Designing a nanobody against a Kitasatospora anti-sigma factor antagonist

The target was an anti-sigma factor antagonist from an unclassified Kitasatospora, or possibly one domain of it: MSDTPGREIAAVVRETGTGPVIEVSGDLDIDQVDVLHAVFNQVLLRTPAPSVVLVDLWAVPFCDSSGLNELLRARLQAEQRGTLLALARPSRQVVRLLDVTGTDQVFEVTEGPPARSA

The starting nanobody, numbered sequentially along its chain: EVQLVESGGGLVQPGGSLRLSCAASGRIDDVVRMGWYRQAPGKGRELVAGITVFIGLTGYADSVKGRFTISRDNAKNTLYLQMNSLRPEDTAVYYCAFVSLGFDGGDPYLHYYWGQGTLVTVSS

The predicted pose of the binder on its target:
């Protein structure tokens, strides 16, 4: 048994002083979309609406069209709530995807979320 | 072999309206954007209007904002351009494009499928 069982965690919410951070891991594709969608709803439908939400993509090596569509949907949902949704630490592949598709101007992109405390 | 077919072009007076349609003859996988481009005589091809497939975000050239509306049929890969308040400077061959997203070793790239074009002439 070389395969160690592990939880595949598509997205985890971390609370920070600047607001929620959604830490995404693994490939952003059709297999992750339903899980990521649920986490976006958990965060973006809060009362009161957060001012800023970061989506930390450090652990996302690959994003396809399904993943991109979910990020775009979340961005629209955030806009309807007055929330700034920003992408943090996208990989080279994700940066290329945003550039090639012309969606880099749709998102605020940052270098990283606040450091984890623990 | 997939072909895009435009229709709805023609001659119209200034201030008039036309509706362009574009249909694909078959399936194109992973279409991420659809758009209308135009090419006036002696000029390069320019983007007029685009729409993202998954969430329906639209974008327009400044010269057509408020006058043109892009839309698609959700059940079909059919793209429309409603053109209102037409002006002589809108005279051009209008092309539809379906843009598919592919990956080569994880590297994204775009592949454009083009129609043959439909002529729109705005003249008295």
């Amino acid at each position: 048994m070389s395969d160690t069982p592990g939880r595949e965690i598509a997205a985890v919410v971390r609370e920070t002083g600047t607001g929620p951070v959604i830490e995404v891991s693994g490939d952003l594709d059709i297999d992750q979309v339903d899980v990521l969608h649920a986490v976006f709803n958990q965060v973006l439908l809060r009362t009161p609406a957060p001012s800023v939400v970061l989506v930390d993509l450090w652990a996302v090596p690959f994003c396809d069209s399904s993943g991109l569509n979910e990020l775009l949907r979340a961005r629209l949902q955030a806009e309807q709530r007055g929330t700034l949704l920003a992408l943090a630490r996208p990989s080279r592949q994700v940066v290329r995807l945003l550039d090639v598709t012309g969606t880099d101007q749709v998102f605020e992109v940052t270098e990283g979320p606040p450091a984890r405390s623990a | 072999e997939v072909q895009l077919v435009e229709s709805g072009g023609g001659l119209v007076q200034p201030g008039g309206s036309l509706r362009l349609s574009c249909a694909a003859s078959g399936r194109i996988d992973d279409v991420v954007r659809m758009g209308w481009y135009r090419q006036a005589p002696g000029k390069g091809r320019e983007l007029v209007a685009g729409i993202t497939v998954f969430i329906g975000l639209t974008g327009y050239a400044d010269s057509v904002k408020g006058r043109f509306t892009i839309s698609r049929d959700n059940a079909k890969n059919t793209l429309y351009l409603q053109m209102n308040s037409l002006r002589p400077e809108d005279t051009a061959v209008y092309y539809c494009a379906f843009v598919s997203l592919g990956f080569d070793g994880g590297d994204p790239y775009l592949h454009y499928y083009w129609g043959q074009g439909t002529l729109v002439t705005v003249s008295s």

All structures and binding outcomes here are computational predictions, and none has been measured.

1. Changing phenylalanine 103 to asparagine in the binder's CDR3 gave a variant that scored below the starting design. The phenyl ring had rested against the target's loop residues Phe62 and Asp64 and its helical Leu97. With asparagine, no reliable binding pose emerged. A small polar amide was probably a poor substitute for a broad nonpolar ring, and the starting design remained the current lead.

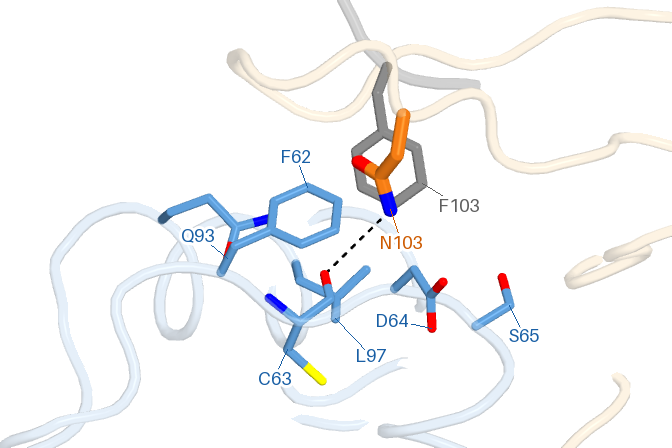
Phenylalanine 103 to asparagine near target Phe62, Asp64 and Leu97, with the old side chain in gray, the new one in orange and target residues in blue. These views use one predicted model apiece and draw its polar contacts as dashes; only those that persist from model to model count as bonds in the text.

2. With valine 32 changed to tyrosine in CDR1, the variant scored about level with the current lead. Valine had only grazed the target's Ser65, whereas tyrosine lay against target Thr101 and hydrogen-bonded to its backbone. These added contacts brought no clear predicted benefit, for reasons the contacts alone did not reveal, and valine stayed.

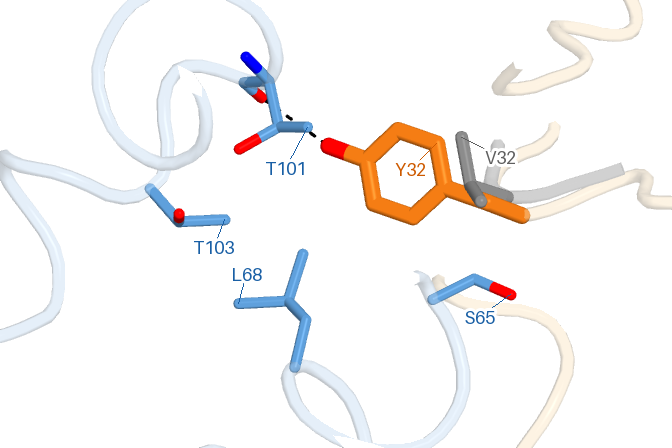
Valine 32 to tyrosine, shown with target Ser65, Leu68, Thr101 and Thr103.

3. Threonine 52 to asparagine, in CDR2, was expected to make a much stronger binder. Threonine had made no consistent contact, but asparagine formed a hydrogen bond to the backbone of target Thr101, plausibly because its amide reaches farther than a threonine hydroxyl. The neighboring contacts shifted too. The binder's Arg33, which had started out bonded to that same backbone, gained a hydrogen bond to the backbone of target Val100. Binder Phe54 settled against target Thr101 and Thr103, while binder Ile55 left target Leu72. The gain may therefore have reflected a better seating of the whole loop as well as the new bond. This variant became the current lead.

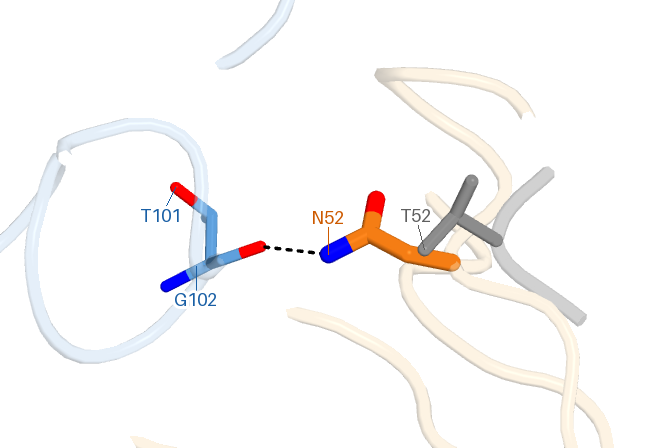
Threonine 52 to asparagine beside target Thr101 and Gly102, with the old binder laid onto the new pose.

4. The variant changing phenylalanine 103 to serine scored far below the current lead. Where the ring had covered target Phe62, Asp64 and Leu97, serine offered only a short polar stub, and the complex could not be modelled with confidence. As with asparagine, the loss of nonpolar surface was the likely cause. Phenylalanine was retained.

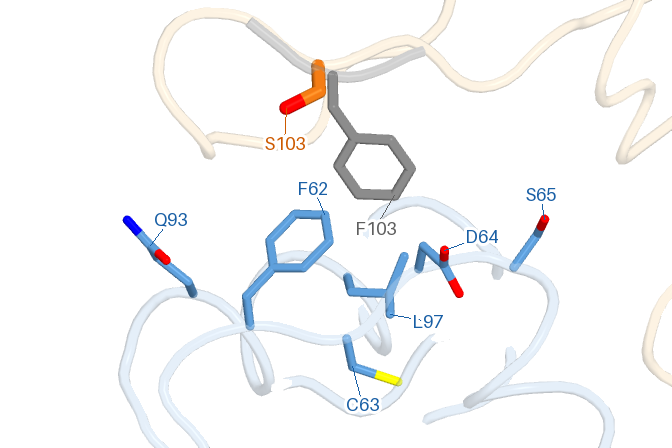
Phenylalanine 103 to serine, with target Phe62, Asp64, Ser65 and Leu97 nearby.

5. Two CDR3 changes came together, leucine 101 to aspartate and proline 108 to threonine, and the result was expected to be a much weaker binder. The leucine had contacted target Leu97 and Thr101, and the proline had sat against target Arg96, Leu97 and Val100. The variant had no dependable pose. Burying a carboxylate on this largely nonpolar helix face would be costly, and replacing proline could loosen the loop, but the two effects could not be separated. Neither change was kept.

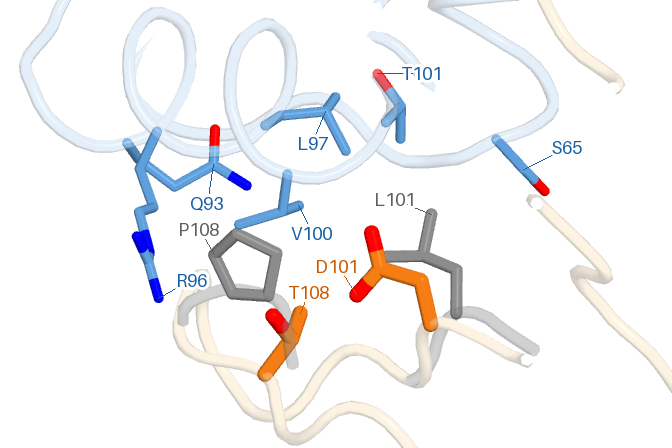
Leucine 101 to aspartate and proline 108 to threonine near target Arg96, Leu97, Val100 and Thr101, with the variant laid onto the earlier design's pose.

6. When phenylalanine 103 was changed to isoleucine, the variant scored well below the current lead and was dropped. Isoleucine still touched target Phe62 and Asp64 but no longer reached Leu97. Hydrophobic character alone was apparently insufficient, and the shorter, branched side chain seemed unable to span the gap from the target's loop to its helix.

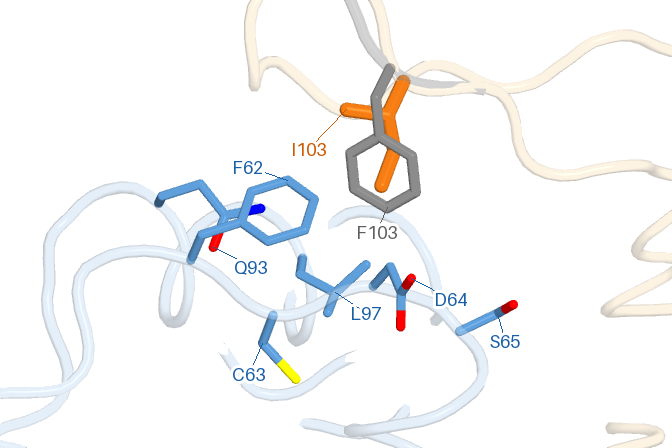
Phenylalanine 103 to isoleucine among target Phe62, Asp64, Gln93 and Leu97.

7. Glycine 105 to tyrosine and glycine 106 to proline, made together in CDR3, produced a variant that scored above the current lead. Gly105 had had no stable contact, while the new tyrosine leaned on target Phe62. Pro106 preserved the backbone hydrogen bond that glycine had made to target Gln93. Added aromatic packing could have helped, as could stiffening a loop that had held two adjacent glycines, so neither change could take sole credit. Both were carried forward.

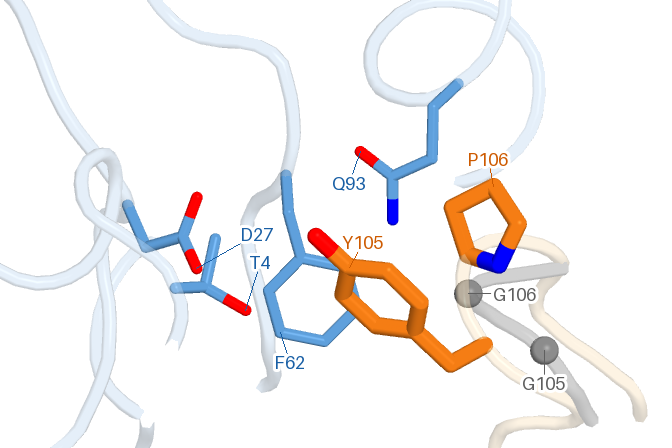
Glycine 105 to tyrosine and glycine 106 to proline, shown with target Asp27, Phe62 and Gln93.

8. Combining arginine 33 to valine in CDR1 with phenylalanine 103 to leucine in CDR3 gave what was expected to be a far weaker binder. Valine could not replace arginine's hydrogen bond to the backbone of target Val100 and made no lasting contact. Leucine held on to target Phe62 and Asp64 but lost Leu97. Either loss might have mattered, and this variant could not distinguish them. The current lead was unchanged.

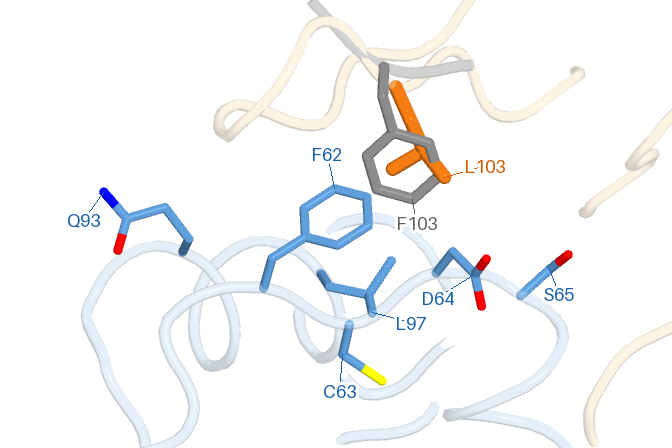
Phenylalanine 103 to leucine beside target Phe62, Asp64 and Leu97.

9. Proline 108 to tyrosine, on its own in CDR3, scored far below the current lead. Proline had fitted against target Arg96, Leu97 and Val100, and with tyrosine the model found no convincing pose. The larger ring may have crowded that helix, or the loop may have needed proline's backbone constraint. The latter would also fit the earlier variant that included threonine here. Proline stayed.

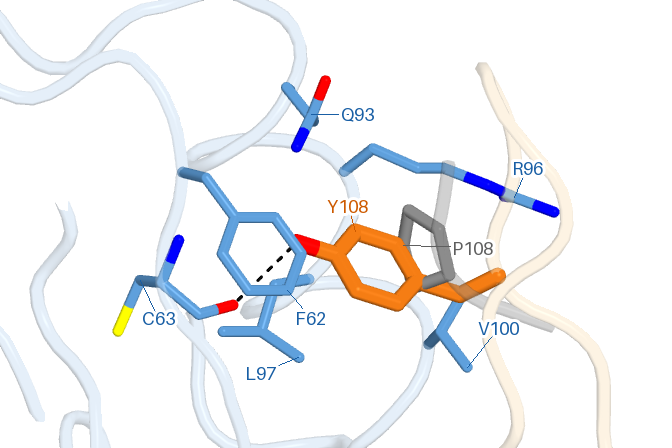
Proline 108 to tyrosine near target Gln93, Arg96, Leu97 and Val100.

10. The variant carrying asparagine 52 to arginine in CDR2 and leucine 101 to valine in CDR3 was expected to be a much weaker binder. Asparagine had bonded to the backbone of target Thr101, and leucine had touched target Ser65, Leu97 and Thr101. With both replaced, the pose became uncertain. Arginine may have been too long for the hydrogen-bonding site, or valine too short to fill leucine's place, but their contributions were unresolved. Both changes were discarded.

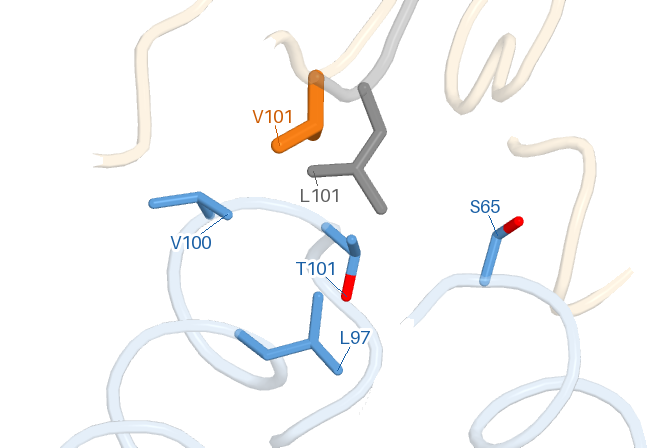
Leucine 101 to valine near target Ser65, Leu97, Val100 and Thr101, with the variant laid onto the earlier design's pose.

11. Changing phenylalanine 54 to leucine in CDR2 was expected to give a stronger binder. Phenylalanine had contacted target Leu68, Leu72, Thr101 and Thr103, and leucine kept all but Leu68. Elsewhere, the binder's Pro106 came to rest on target Phe62. A smaller, more adaptable side chain may have sat more comfortably between these helices and let CDR3 settle closer. This variant took over as the current lead.

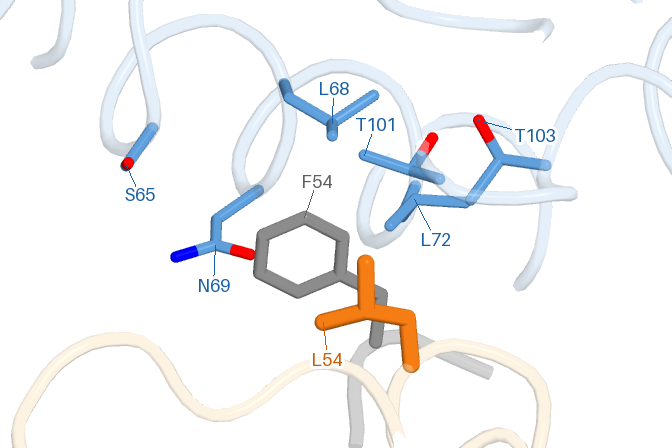
Phenylalanine 54 to leucine among target Leu68, Leu72, Thr101 and Thr103.

12. After leucine 57 was changed to arginine in CDR2, the variant scored much the same as the current lead. Leucine had only brushed target Gln105, and arginine hydrogen-bonded to it. Such a bond at the edge of an interface competes with water and restrains a flexible side chain, which may explain the lack of a net gain. Leucine was kept.

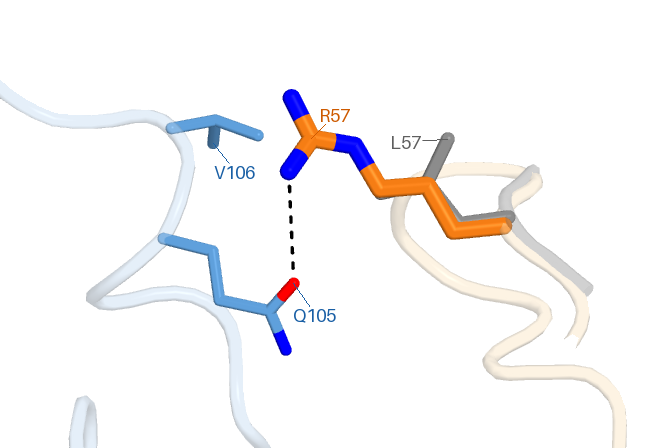
Leucine 57 to arginine next to target Gln105 and Val106.

13. Serine 100 to glycine, in CDR3, left the expected binding strength essentially unchanged. Neither residue engaged the target consistently. The binder's adjacent Leu101 lost its contact with target Ser65, which suggested that this particular contact contributed little. The change was not adopted.

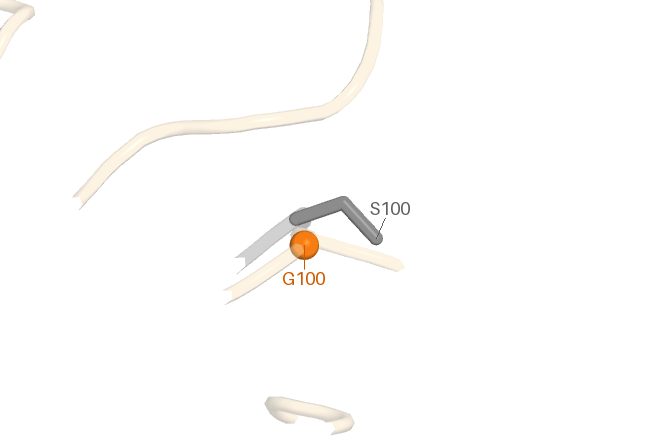
Serine 100 to glycine, with no target residue close enough to be drawn.

14. With leucine 110 changed to phenylalanine in CDR3, the variant scored far below the current lead and was set aside. Leucine had been in only marginal contact with target Val100, while phenylalanine pressed against it more fully. The contacts did not explain the drop, although the bulkier ring might have strained the loop's conformation.

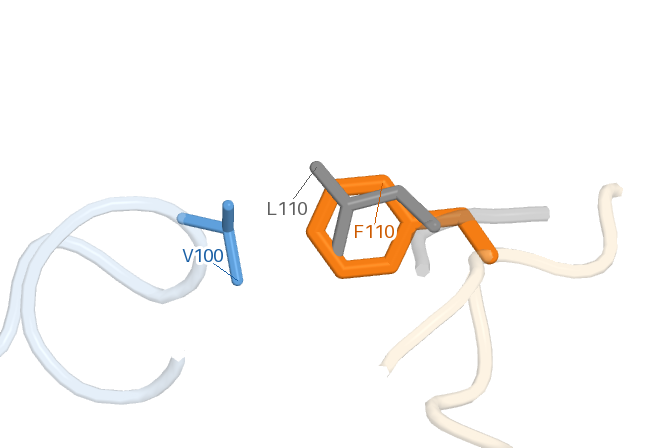
Leucine 110 to phenylalanine beside target Val100.

15. Phenylalanine 103 to leucine, this time as a single change, was expected to make a far weaker binder. Leucine again contacted target Phe62 and Asp64 while missing Leu97, and new packing of binder Leu110 on target Val100 did not compensate. This change could thus have accounted for the drop in variant 8, leaving the importance of binder Arg33 unsettled. Together with the asparagine, serine and isoleucine variants, it suggested that the site needed the reach and flat shape of the ring, which was retained.

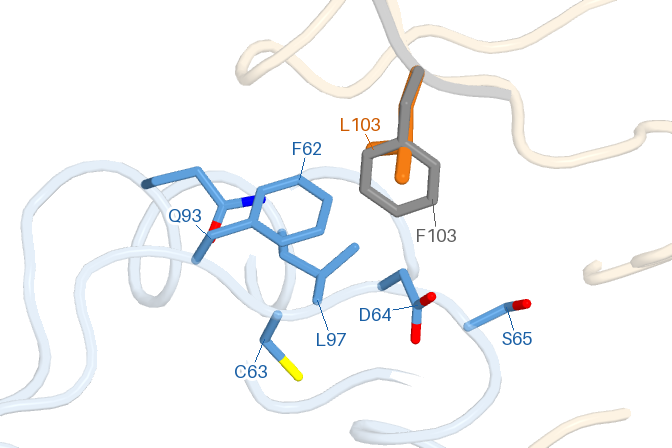
Phenylalanine 103 to leucine, shown with target Phe62, Asp64, Gln93 and Leu97.

16. Tyrosine 109 to phenylalanine, in CDR3, scored on a par with the current lead. Neither ring made a persistent contact with the target, so the hydroxyl seemed dispensable. The binder's Asp107 gained a salt bridge to target Arg96, but without a clear predicted advantage, and tyrosine stayed.

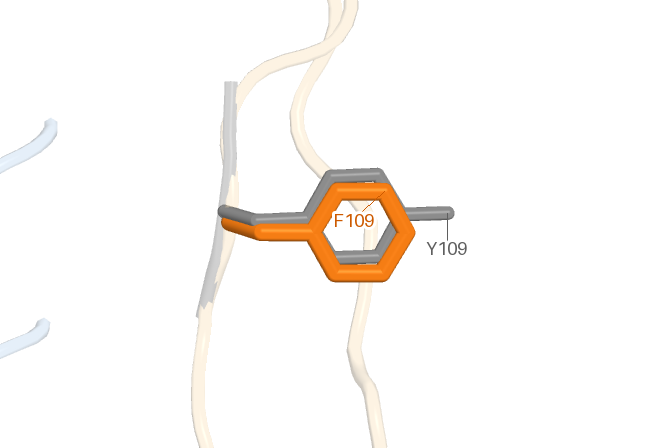
Tyrosine 109 to phenylalanine, with no target residue within drawing range.

The best design overall was variant 11, which combined threonine 52 to asparagine, phenylalanine 54 to leucine, glycine 105 to tyrosine and glycine 106 to proline. It had a confidently modelled interface and was expected to be a much stronger binder than the starting design.

Its sequence was: EVQLVESGGGLVQPGGSLRLSCAASGRIDDVVRMGWYRQAPGKGRELVAGINVLIGLTGYADSVKGRFTISRDNAKNTLYLQMNSLRPEDTAVYYCAFVSLGFDYPDPYLHYYWGQGTLVTVSS

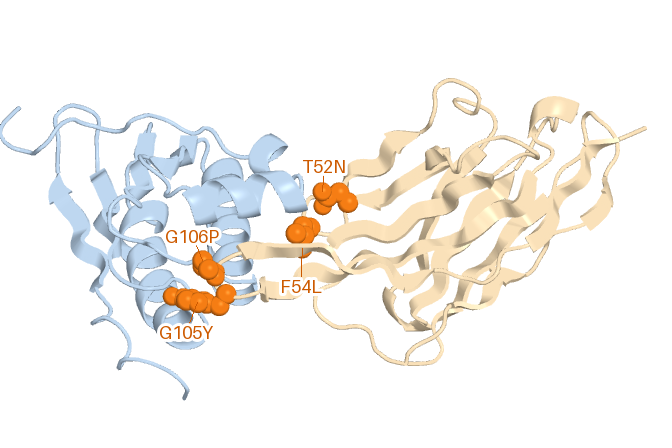
The whole final complex, with the target in pale blue, the binder in pale orange and the side chains that differ from the start as orange spheres.

Against this target, the predictions favored a CDR3 that covered the nonpolar surface from target Phe62 to Leu97 and Val100. That meant phenylalanine at binder position 103 to bridge loop and helix, a compact proline at 108, and probably leucine at 101, although that position was never changed alone. The binder's Tyr105 and Pro106 were favored as a pair, packing on target Phe62 and keeping the backbone bond to target Gln93. In CDR2, the predictions favored asparagine at 52 to bond to the backbone of target Thr101, and a medium-sized aliphatic leucine at 54 against target Leu72, Thr101 and Thr103. Binder Ile55, on target Thr103, Gln105 and Val106, and binder Arg33, bonded to the backbone of target Val100, completed the modelled interface, though neither was tested in isolation.

The predictions argued against polar or smaller aliphatic residues at binder position 103 and against bulky aromatics at 108 and 110. Extra hydrogen bonds from binder positions 32 and 57, or a salt bridge from 107, brought no clear gain, so a good fit at the central positions appeared to count for more than added contacts around them.